Antibody Fv designs against a DUF3227 protein

A tyrosine at the end of a helix, touched by both CDR3 loops of the starting antibody, marks this site on the DUF3227 domain-containing protein of Ignisphaera aggregans. All structures and binding effects here are computed, not measured.

Target: MSSQWLREALDVIDSKVPGFSKFILKAMEKYRDKSSGEDDACLFIDVIRKFYGNEILDIVISLLNNNYREKFIDALNYCSR

Starting Fv: VH: QVQLVQSGAEVKKPGSSVKVSCKASGGIFSDYVFSWVRQAPGQGLEWMGWIDVEDDLENYAQKFQGRVIITADESSNTAYMELNSLKSEDTAVYYCAKHRYDESDDDPSIANSVLDIWGQGTMVTVSS VL: DIVLTQTPLSLPVSLGDQASISCRSSQSIVSLERLNTVHWYLQKPGQSPKLLIYKTSNRASGVPDRFSGSGSGTDFTLKISRVEAEDLGVYFCSQWPLTPTLTFGAGTKLELK

Computed backbone of the complex, before any changes:
């Protein structure tokens, strides 16, 4: 995980949902091997969509504090095209 | 129209391993996600893990982490569950089940799926 | 991680009775109504489980309309308006927590008095 803010955001989510990040990080590692050059935030978003869907993505965002929520929303706009 | 046929009953000694197979017919095997669920005699259902065949990605219940290995072989359309270091409390019927996504979902995901097709079950007895 | 508590564990009935089975989830993080759904499975004697109700209230294909599901938050109910002999067996609720694992309740055995 190269993005410091993303690692910190995952820690926030884990404090509320123990074990959440463990699976997500494993899945991101697996998919990074298949796709070079993809931003960690975009990869995270893709993994959440695949396993939880868009409805859950909104819930994940709601678990973040304001600072990380804004960064994540910026990533959503950038990664969606 | 999808059918799941499992391998036959097995009797094992404590400390050994068992590998149960689940052969799928119908549909496109690489599109499937399979779960393994066990049921001890007179007890309820216990989820063990799932595998996404296309992505070759699996997840296990914490209780089985380190003892269970779930795999899939696209060439034979067969999913497998291997349980190691068997104990008497592992005596159970082991089911494979195929996930189904709600067709009305615009963005289907494994967390919104259900187990719609089940194999017939495989009895594994662990005794000394 | 989460626990699904089913009550009762055994429900003796006469044919034609109404039956009601409860499933309560220990998952209490946030009011996440979109996540707070359960699925119901029926296992008849000697058979594999079969899907009955998904997403709390949707009947699976071929399931008679005497079966209905309801609930929200942490409390969910399966009702059978008029029990028939083919409805006997063990009913399990299941749920996905935010960790991508699956949990089953302990089961409710619907049986004749």

Binder residues carry H: or L: for the heavy or light chain, and residues without a prefix are the target's. Numbering is sequential along each chain. At the start, CDR-H2 covers Phe23, Phe51 and nearby lysines, CDR-H3 and CDR-L3 meet at Tyr52, and CDR-L1 lies along Glu55, Ile56 and Ile59. Each design is compared with its parent, the best design so far.

Changing L:Leu98 to Trp leaves predicted affinity about level. The indole keeps the Val17 contact, reaches Phe20 and hydrogen bonds to the Pro18 backbone. CDR-L1 meanwhile loses contacts with Ile59 and Asp58, which may offset the gains. The parent stays.

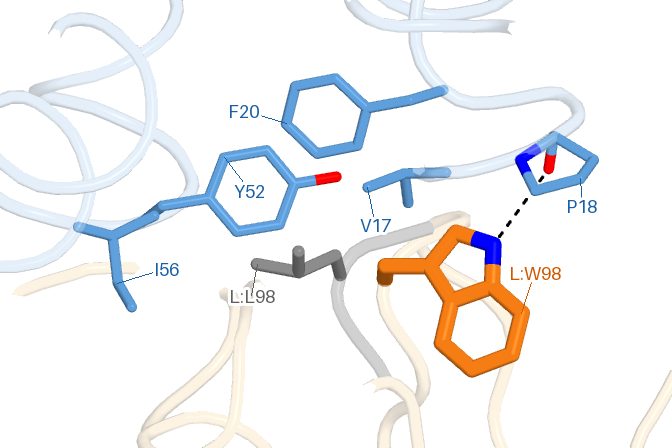
L:Leu98 to Trp near Val17, Pro18 and Phe20, with the old side chain gray, the new one orange and target residues blue. Here and below, any dashes link polar atoms that lie close in one sampled model; the discussion ignores those that don't recur across predictions.

L:Ile29 to Asn is predicted to be harmless, and is not kept. Isoleucine only grazes Lys16 and Val17, and asparagine grazes Lys16 alone, so little seems to be at stake. The salt bridge from L:Arg34 to Asp58 disappears at no evident cost.

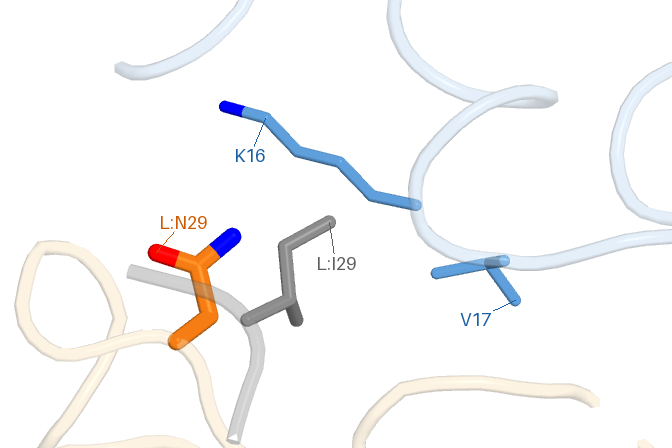
L:Ile29 to Asn beside Lys16 and Val17.

With L:Pro100 to Asn, predicted affinity hardly moves. Both residues rest against Phe23 and Tyr52. Asparagine adds a hydrogen bond from its backbone to Tyr52, while L:Arg34 again lets go of Asp58. The parent stands.

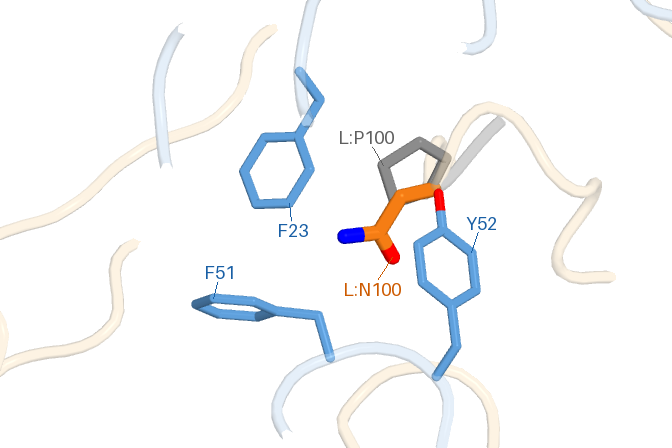
L:Pro100 to Asn among Phe23, Phe51 and Tyr52.

H:Leu57 to Trp is predicted to be neutral and is dropped. Leucine lies among Phe23, Lys26, Ala27 and Phe51, whereas tryptophan, in a shifted pose, meets Tyr31, Lys50 and Phe51. H:Glu58 gains a salt bridge to Lys30 and H:Trp50 leaves Phe23, so the extra bulk appears only to trade contacts.

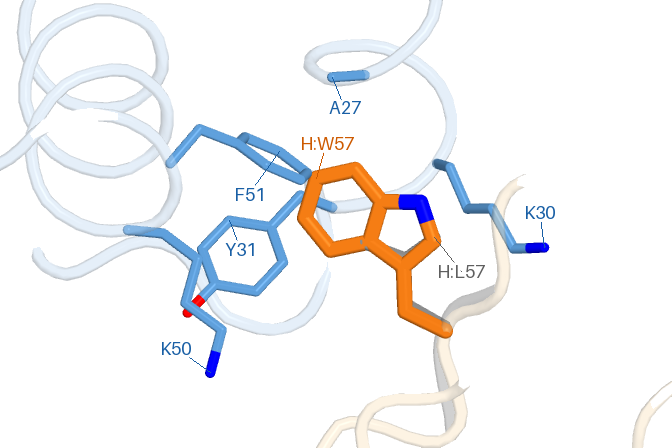
H:Leu57 to Trp near Tyr31, Lys50 and Phe51, with the old binder laid onto the new pose.

Lengthening H:Asp56 to Glu makes little difference to predicted affinity. The backbone hydrogen bond to Lys30 survives, but the salt bridge to that lysine goes, as does the one from H:Asp55 to Lys34. Neither charge pair seems essential. Aspartate remains.

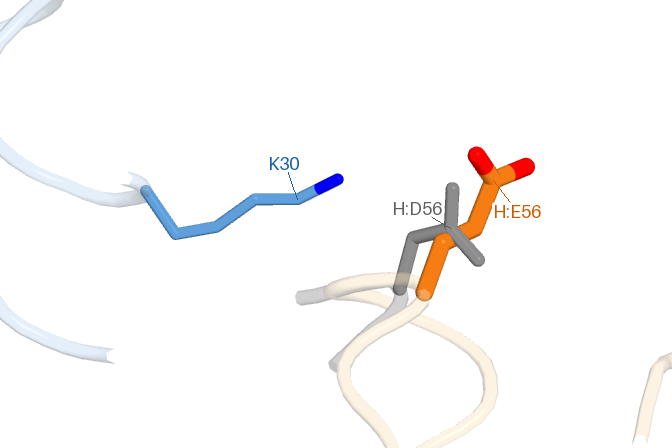
H:Asp56 to Glu beside Lys30.

On changing L:Pro100 to Met, predicted affinity increases. Methionine retains Phe23 and Tyr52 and extends to Phe51, although the L:Arg34 bridge to Asp58 is lost. A longer nonpolar side chain probably fills this aromatic cluster better than proline or asparagine does. This design becomes the parent.

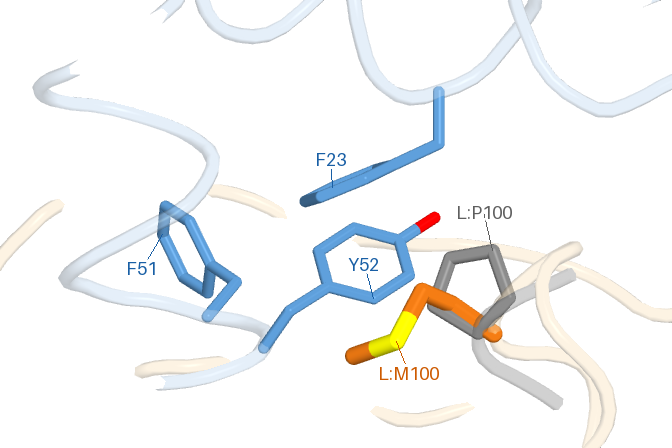
L:Pro100 to Met among Phe23, Phe51 and Tyr52.

The next design combines H:Asp52 to Ile, H:Asp107 to Asn and H:Ala111 to Trp, and the set is predicted to be helpful. Isoleucine settles against Phe51, which aspartate only brushes. Tryptophan keeps alanine's backbone hydrogen bond with Phe51 and its Tyr52 contact, and adds Ile56. Asparagine gives up hydrogen bonds to the Asn54 and Glu55 backbones. Added nonpolar burial may outweigh that loss, but no single change can be credited. All three are carried forward.

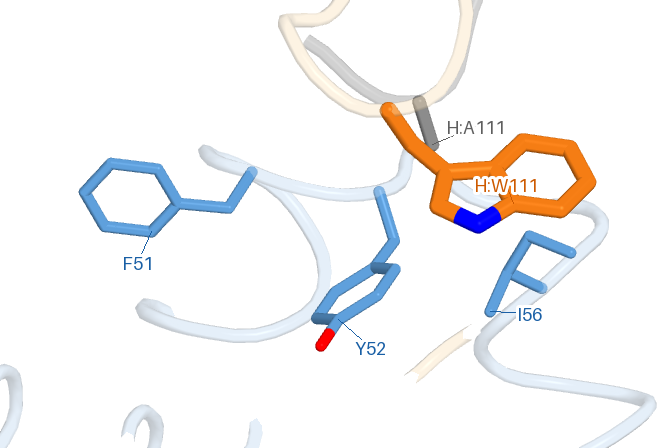
H:Ala111 to Trp with Phe51, Tyr52 and Ile56.

H:Leu57 to Phe is predicted to be harmless. The ring holds all of leucine's contacts and adds Tyr31, while neighbouring H:Glu58 loses its salt bridge to Lys26, perhaps an even exchange. The parent keeps leucine.

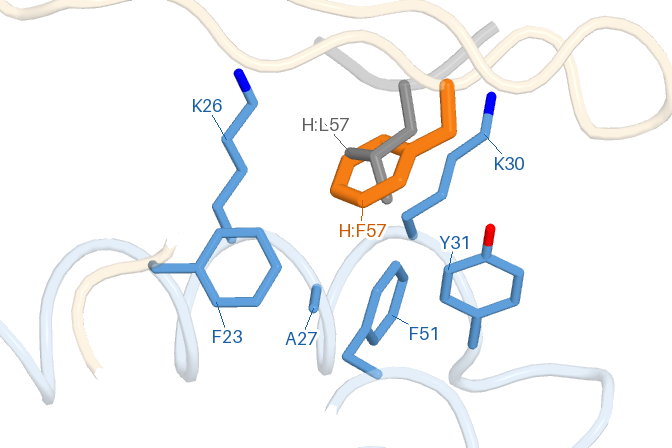
H:Leu57 to Phe near Phe23, Lys26, Tyr31 and Phe51.

When H:Asn59 to Lys, H:Asn107 to Tyr and L:Leu35 to Thr are made together, predicted affinity decreases. Lysine still touches Phe23, threonine still touches Glu55 and Ile59, and tyrosine gains packing against Arg49 and Asn54. However, H:Leu57 comes away from Lys26 and Ala27. That loosening could be responsible, as could a positive charge near a lysine-rich helix or a more polar neighbour for Ile59. The design is discarded.

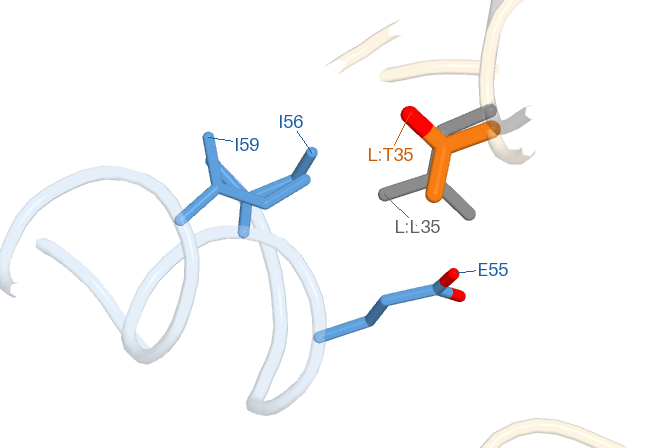
L:Leu35 to Thr beside Glu55, Ile56 and Ile59.

The combination of H:Leu57 to Ile, L:Leu35 to Phe and L:Leu98 to His is predicted to be harmful. Isoleucine, which branches nearer the backbone, loses Lys26, Ala27 and Phe51. Histidine hydrogen bonds to the Pro18 backbone but gives up packing against Tyr52 and Ile56, though phenylalanine picks up Ile56. Thinner coverage of the aromatic cluster is a plausible cause, but the changes cannot be separated. None is kept.

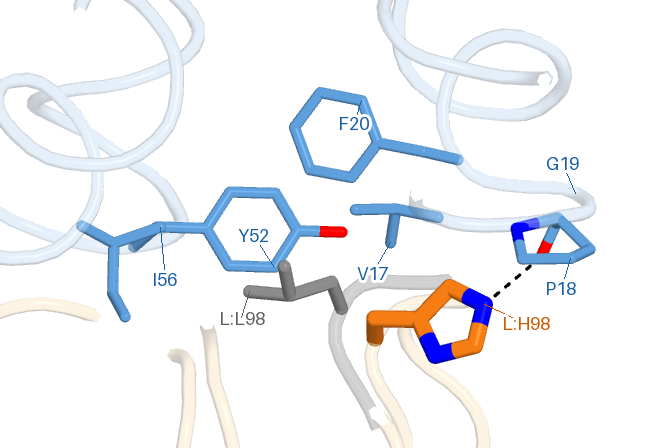
L:Leu98 to His near Val17, Pro18, Tyr52 and Ile56.

H:Ser109 to Ile leaves predicted affinity much as it is. Isoleucine stays against Tyr52 but loses the Phe51 contact and, lacking a hydroxyl, the hydrogen bond to the Tyr52 backbone. That bond looks dispensable. Serine stays.

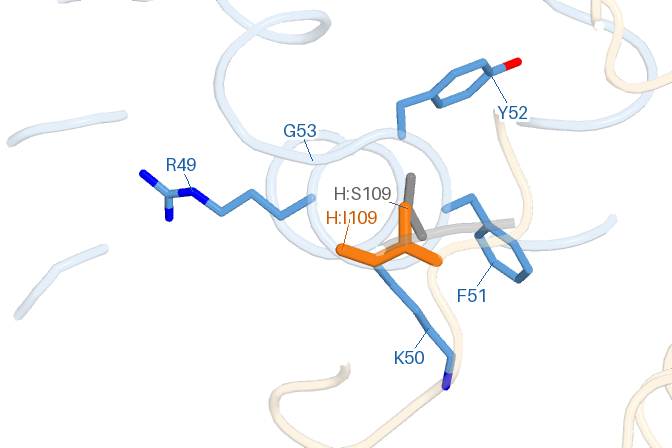
H:Ser109 to Ile beside Phe51, Tyr52 and Gly53.

Changing H:Trp111 to Tyr is predicted to be neutral. The smaller ring also touches Tyr52 and Ile56, and the backbone bond with Phe51 persists, suggesting that the full indole is unnecessary. The parent is unchanged.

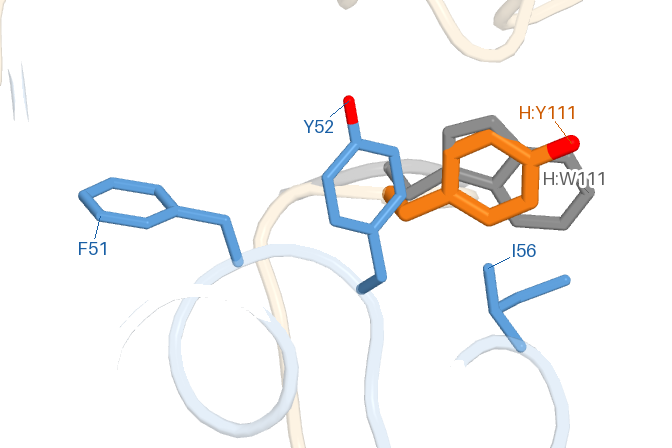
H:Trp111 to Tyr with Phe51, Tyr52 and Ile56.

With L:Met100 to Leu, predicted affinity increases. Both side chains touch Phe23, Phe51 and Tyr52, and H:Ser109 loses its hydrogen bond to Tyr52, so the contacts do not explain the gain. Branched, less flexible leucine may fit the rings more snugly. This design is the new parent.

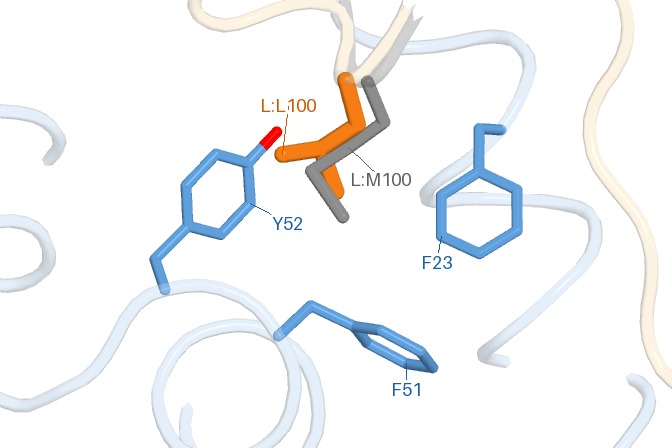
L:Met100 to Leu among Phe23, Phe51 and Tyr52.

H:Ser104 to Asp is predicted to be harmless. Neither residue makes lasting contact with the target, so the added charge in CDR-H3 probably has no partner. It is not adopted.

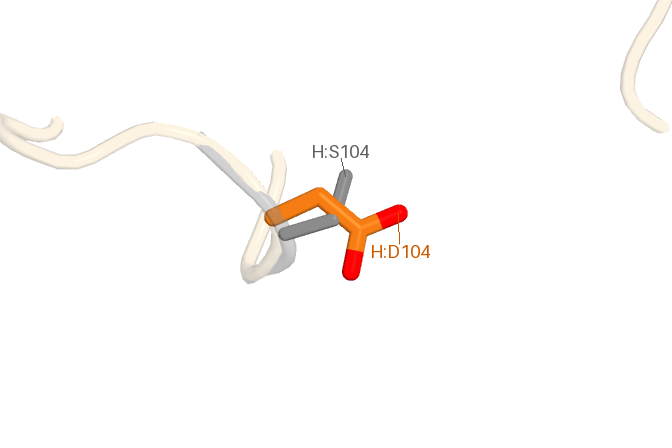
H:Ser104 to Asp, with no target residue close enough to draw.

Together, H:Trp50 to Phe, H:Asp55 to Asn and L:Ile29 to Lys leave predicted affinity roughly unchanged. Phenylalanine holds Phe23 but loses Phe51, and asparagine forfeits the Lys50 salt bridge and the hydrogen bonds to Lys30 and Tyr31. In possible compensation, lysine lies against Leu63, H:Asp56 pairs with Lys30, and hydrogen bonds form from H:Gln65 to Lys22 and L:Ser31 to Ser62. The parent stands.

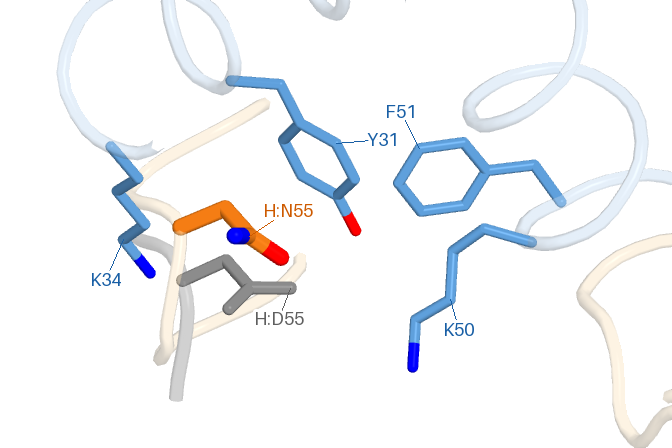
H:Asp55 to Asn near Tyr31, Lys34, Lys50 and Phe51.

For H:Trp111 to Phe, predicted affinity holds about steady. The contacts with Phe51, Tyr52 and Ile56 all persist, so a plain ring seems sufficient. Elsewhere, L:Ser31 trades its Ile59 contact for a hydrogen bond to Ser62. Tryptophan is retained.

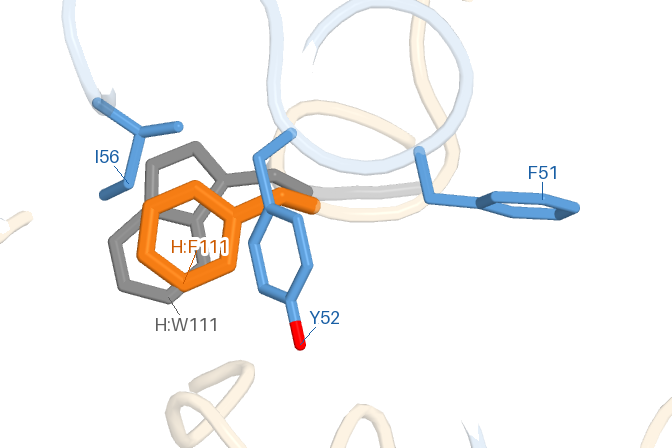
H:Trp111 to Phe with Phe51, Tyr52 and Ile56.

The best design carries H:Asp52 to Ile, H:Asp107 to Asn, H:Ala111 to Trp and L:Pro100 to Leu. Its predicted affinity is far above that of the starting Fv, and its interface is modelled with confidence.

Final Fv: VH: QVQLVQSGAEVKKPGSSVKVSCKASGGIFSDYVFSWVRQAPGQGLEWMGWIIVEDDLENYAQKFQGRVIITADESSNTAYMELNSLKSEDTAVYYCAKHRYDESDDNPSIWNSVLDIWGQGTMVTVSS VL: DIVLTQTPLSLPVSLGDQASISCRSSQSIVSLERLNTVHWYLQKPGQSPKLLIYKTSNRASGVPDRFSGSGSGTDFTLKISRVEAEDLGVYFCSQWPLTLTLTFGAGTKLELK

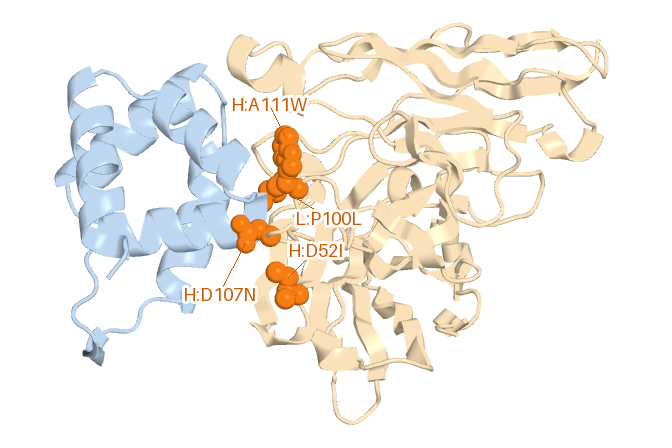
The final complex, with the target pale blue, the binder pale orange and the changed side chains as orange spheres.

The predictions favor nonpolar coverage of Phe23, Phe51 and Tyr52. The clearest preference is at L:100, where leucine leads methionine and both lead proline and asparagine. Isoleucine at H:52 and an aromatic ring at H:111 are supported only as a group with H:Asn107, and Trp, Tyr and Phe serve about equally at H:111, each keeping the backbone bond to Phe51. Leucine suits H:57 and L:98, where larger aromatics bring no predicted benefit. Several peripheral salt bridges appear expendable. The combinations to avoid are those that loosen H:57 from Lys26 and Ala27 while replacing L:Leu35, features shared by both designs with lower predicted affinity, though neither is established as the cause.